User: My target is a ketosteroid isomerase-related protein from Alphaproteobacteria: MTDVDVQDFVSRFAAAWAARDPEAFLALWHPDGVLRSPLYDRPVAGKEVGRLTELVRQTAPDHVWQLLDWTARGDVVVVEWQATRTAGGQRIDWRGVDKFRLRDGRIVEETVYMDTAALRAARGTVWPEPLIRLS

My starting design is a 73-residue minibinder: GVEEKYKKFVERMINAKNFNEQQDILHEMLDELGKELSEEELEKRVIEAVKILKEKHGDVVLDLLYIALFRKK

How does it sit on the target?

Advisor: Two helices form most of the interface. On binder helix 4, Y66 and F70 cover a largely hydrophobic patch around target L52 and L55, while D63 forms salt bridges with target R85 and R123. On helix 2, F19 rests against target R123, and N20, Q23, D24 and H27 hold the target's C-terminal loop. All structures and binding effects here are computed and would need testing in the lab.

User: Should I prioritize D63L, Y66E and R71D together when choosing binders to make?

Advisor: No, predicted binding falls sharply, and no reliable pose emerges. D63L removes the charge paired with target R85 and R123, while Y66E and R71D put acids where the binder met hydrophobic side chains. Any of these could hurt. The starting design remains the template for further mutations.

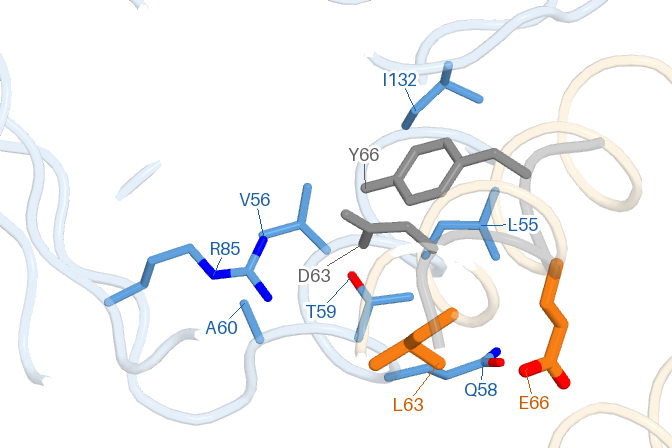
Y66E and D63L are overlaid on the template's pose near target L55, R85 and I132, with old side chains gray, new ones orange and target residues blue. Each close-up shows one of several predicted models, with close polar atoms joined by dashes; the text follows the consensus of the predictions, so the two can differ.

User: Might D24Q, D59H and L62V make this a weaker binder?

Advisor: Yes, much weaker in the prediction, so the template stays. Binder D24 normally pairs with target R133, D59 hydrogen-bonds to target G88's backbone, and L62 touches target T59. Losing the acids may matter, but the mutant's placement is uncertain.

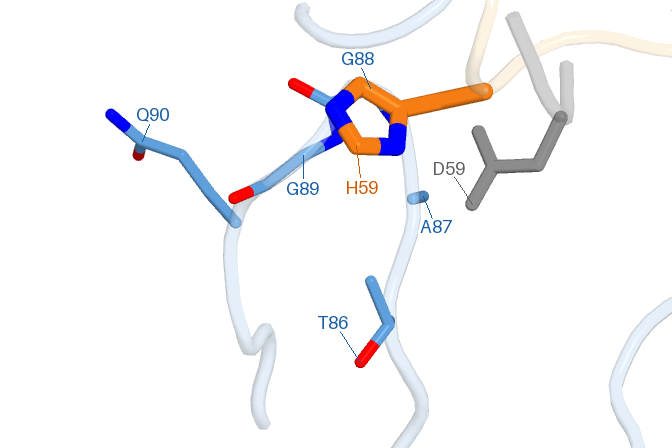
D59H is overlaid on the template's pose beside target A87 and G88.

User: True or false: combining D59E, Y66W, F70G and R71Y strengthens binding.

Advisor: False; modelled binding weakens, without a dependable pose. Glycine strips away a side chain covering target L52 and L55, and tryptophan may crowd that patch. None of the mutations is kept.

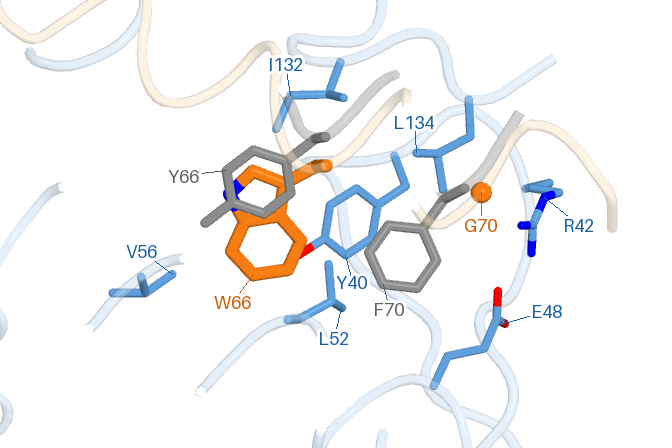
Y66W and F70G appear with target Y40, L52 and L134.

User: Should I prioritize L62T, Y66F and L69F?

Advisor: No particular reason; expected binding is about the same, and the template stays. Binder T62 and F66 keep their predecessors' contacts, while F69 touches target R51 as well as L55. This suggests the tyrosine's hydroxyl is dispensable here.

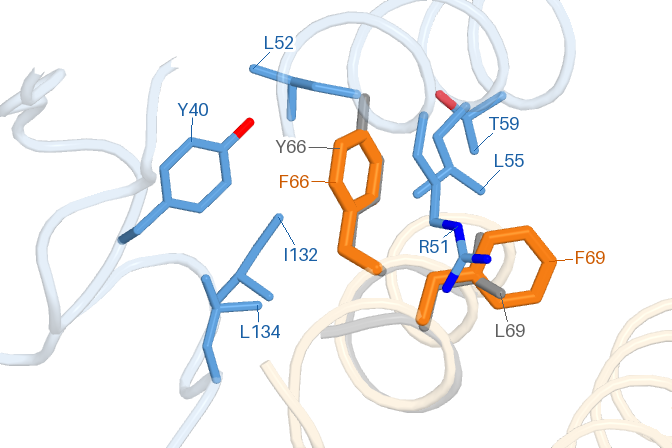
Y66F and L69F appear with target Y40, R51 and L55.

User: I wonder whether F70L weakens the binder.

Advisor: It is predicted to be stronger, in fact, and becomes the template. Binder L70 keeps the backbone hydrogen bond to target R42 and still meets target R51, L55 and L134, though no longer E48 or L52. The smaller hydrophobic side chain may simply fit more comfortably.

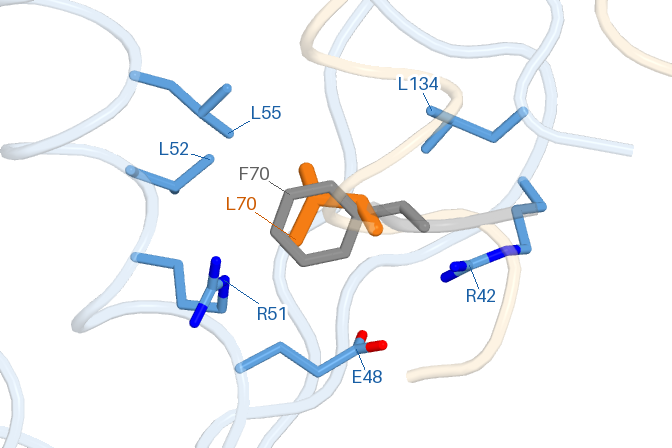
F70L is shown among target R42, L55 and L134.

User: True or false: I67F strengthens binding.

Advisor: False; computed binding is far weaker, so I67 stays. This helix 4 residue nestles against target I132. A rigid ring may be too bulky there, though there is no trustworthy pose to confirm it.

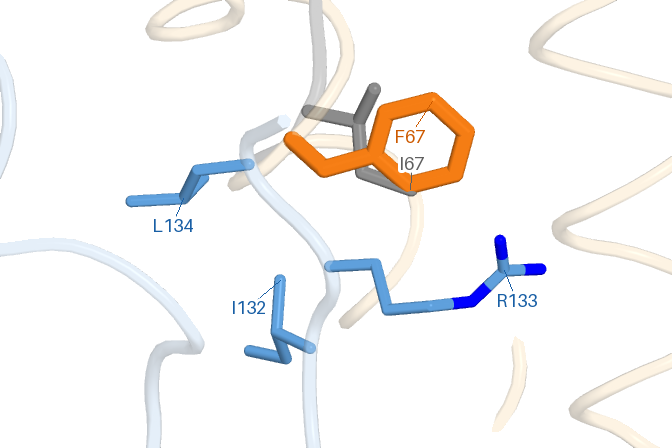
I67F is shown beside target I132, R133 and L134.

User: Should F19E be a priority?

Advisor: No, set it aside; predicted binding drops steeply and the pose becomes uncertain. Binder F19 lies against target R123. An acid might seem a natural partner, but arginine also packs well against aromatic rings, and that packing may be what counts here.

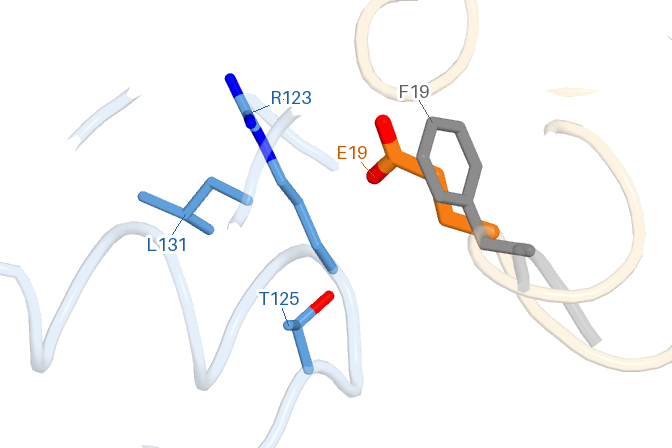
F19E is shown near target R123, T125 and L131.

User: Would D59L, V60M, L62Q and L65T make a weaker binder?

Advisor: Yes, it is modelled as weaker, and the template stands. On helix 4, L59 loses the hydrogen bond to target G88, M60 touches target A87, A122 and R123, Q62 stays on target T59, and T65 shifts from target T59 to L55. Helix 2 gains contacts, but binder Y66 leaves target T59 and L70 leaves target L55, suggesting helix 4 sits less well.

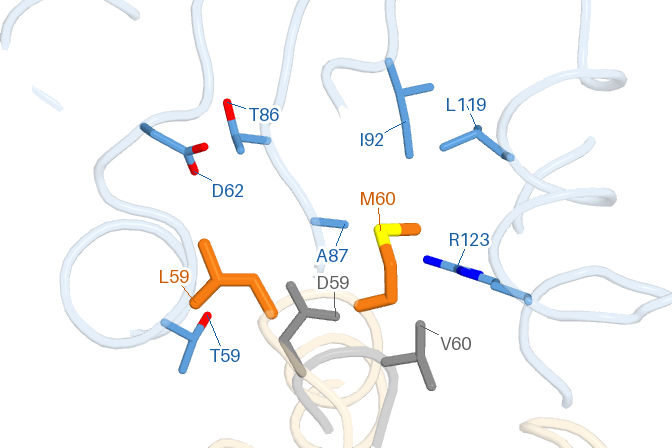
V60M and D59L appear with target T86, A87 and R123.

User: True or false: F19Q, Q23L, L62H and Y66L together strengthen binding.

Advisor: False; expected binding is much weaker, with no convincing pose, so none is kept. The binder gives up aromatic rings at 19 and 66, plus the Q23 amide that bonds to target R133's backbone. Their effects can't be separated.

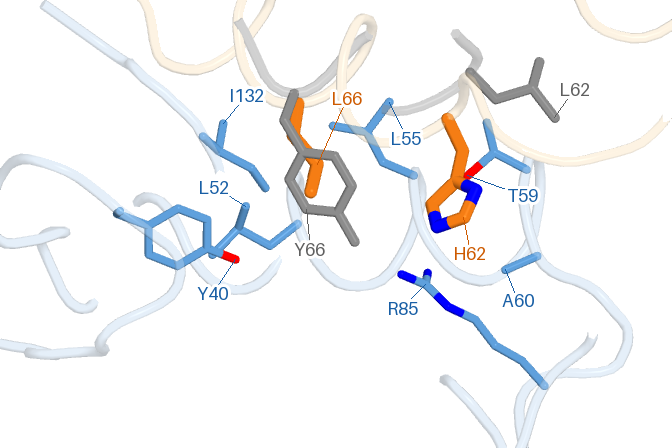
Y66L and L62H appear with target Y40, L55 and T59.

User: Should I prioritize F19R, D24K, D59L and L65I?

Advisor: No, keep the template; computed binding falls a long way. The mutant can't be placed reliably, but repulsion is plausible: F19R puts a positive charge by target R123, and D24K reverses the charge that paired with target R133.

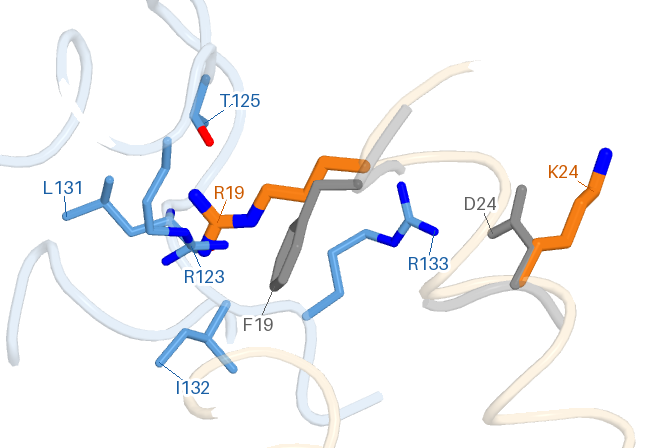
F19R and D24K are overlaid on the template's pose near target R123 and R133.

User: Could you tell me if Y66H, L69M and K73Y weaken binding?

Advisor: They are predicted to make it far stronger, and this mutant becomes the template. Binder H66 hydrogen-bonds to target Y40, which the tyrosine only leaned on, and still touches target L55 and I132. Flexible M69 adds a backbone hydrogen bond to target R51 and reaches target E54. In the binder's tail, Y73 meets target E48 as lysine did. Binder H27 and L70 also gain packing. The new hydrogen bonds may explain the gain, but no mutation is tested alone.

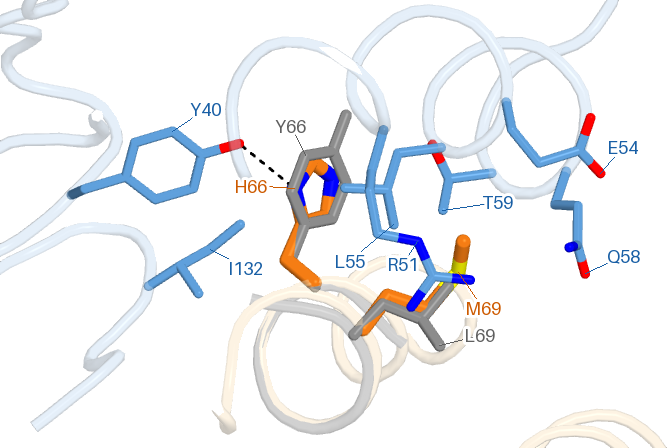
Y66H and L69M appear with target Y40, R51, E54 and L55.

User: True or false: Y6W, I47F, V60D and L62R strengthen binding.

Advisor: True, modelled binding improves, making this the template. Binder R62 adds a hydrogen bond to target T59's backbone and reaches target P61. Binder D60 takes over from D59 in bonding to target G88's backbone. On helix 3, F47 settles against target Q58, which isoleucine only grazed, while W6 on helix 1 makes no lasting target contact. Polar side chains plausibly suit this exposed target backbone, though the credit belongs to the set.

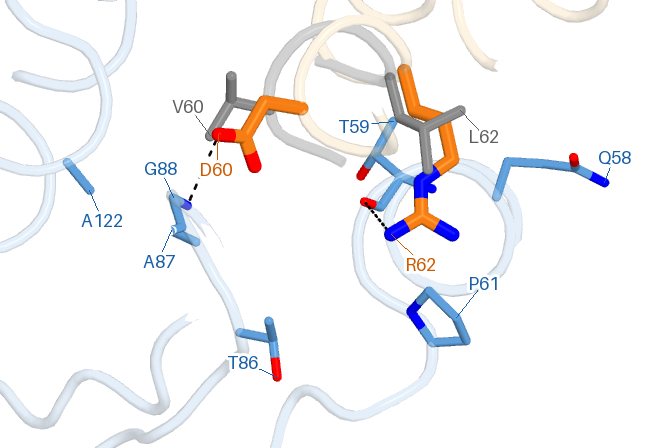
V60D and L62R appear with target T59, P61, A87 and G88.

User: Are R62L, D63Q and L70Q worth prioritizing?

Advisor: No, predicted binding falls heavily, so the template stays. Binder L62 loses the bond to target T59's backbone, Q63 loses the salt bridges to target R85 and R123, and polar Q70 lets go of target Y40, V44 and L55. New helix 2 contacts apparently fail to compensate.

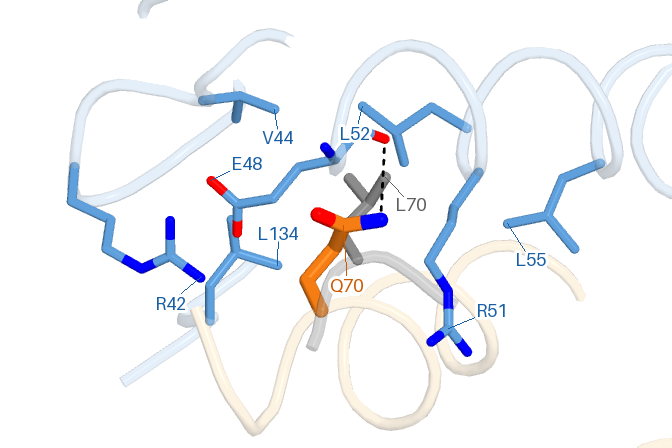
L70Q is shown among target V44, L52, L55 and L134.

User: I wonder if Q23F, D60R, R62Y and D63W make a weaker binder.

Advisor: Yes, far weaker by prediction, and none carries forward. Each replaces a side chain making a hydrogen bond or salt bridge, and D63W trades the acid between target R85 and R123 for a bulky ring. Without a credible pose, the cause stays uncertain.

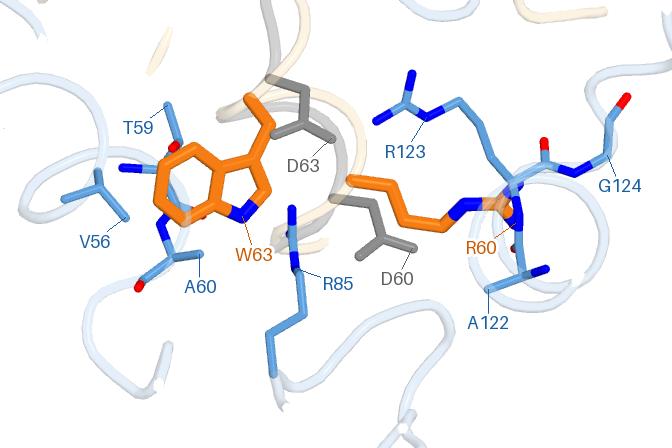
D63W and D60R are overlaid on the template's pose near target R85 and R123.

User: True or false: H66A, M69L, L70F and K72P strengthen binding.

Advisor: False; computed binding gets much weaker, and the template holds. Binder A66 loses target Y40 altogether, and L69 loses target E54 and the hydrogen bond to target R51. Binder F70 keeps leucine's contacts and P72 removes a positive charge near target R42, but the losses seem to dominate.

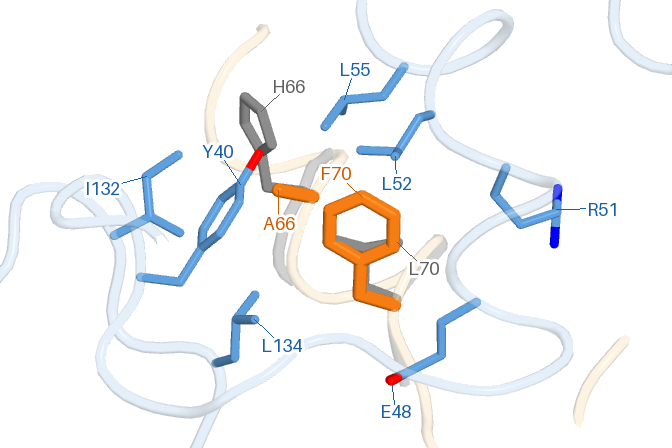
L70F and H66A appear with target Y40, L55 and I132.

User: Should I prioritize L70F alone?

Advisor: No, expected binding falls, so L70 stays. Phenylalanine touches the same target patch, but its backbone hydrogen bond to target R42 disappears, and binder H27 loses target L134. Leucine has now beaten phenylalanine in two backgrounds, suggesting the ring is a poorer fit.

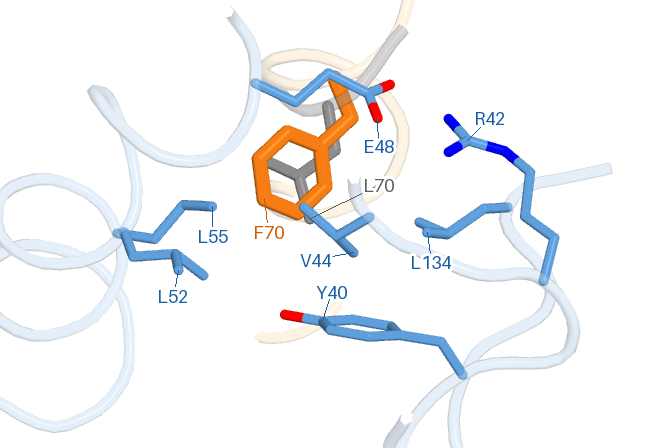
L70F is shown among target Y40, R42, L52 and L134.

User: Which design comes out best, and what does this target want?

Advisor: The best carries Y6W, I47F, V60D, L62R, Y66H, L69M, F70L and K73Y. It has a confidently modelled interface and is predicted to bind far better than the start: GVEEKWKKFVERMINAKNFNEQQDILHEMLDELGKELSEEELEKRVFEAVKILKEKHGDDVRDLLHIAMLRKY

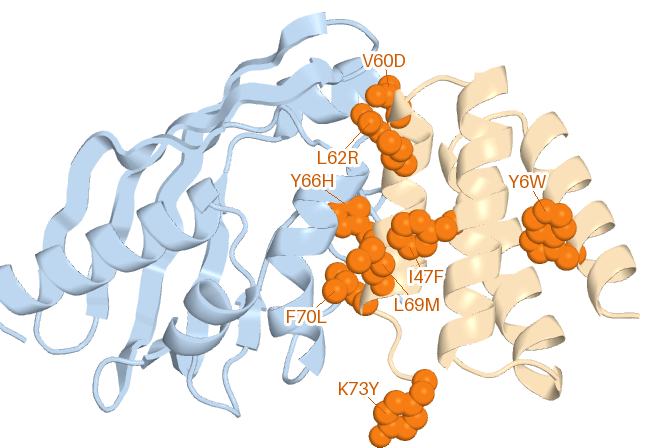
The whole complex shows the target in pale blue and the binder in pale orange, with mutated side chains as orange spheres.

The predictions favor moderately sized side chains on the target patch around Y40, L55 and I132: a hydrogen-bonding histidine at binder 66, isoleucine at 67, methionine at 69 and leucine at 70. Alongside, they favor an acid at binder 63 for target R85 and R123, and polar groups at 60 and 62 for the target's backbone. On helix 2, they favor keeping aromatic F19 against target R123, with N20, Q23, D24 and H27 holding target E129 and R133.

Only the preferences at binder 19, 67 and 70 rest on single mutations; the others are inferred from combinations and contacts. The predictions argue against phenylalanine at 67 or 70, a charge at 19, and removing the acids at 24 and 63.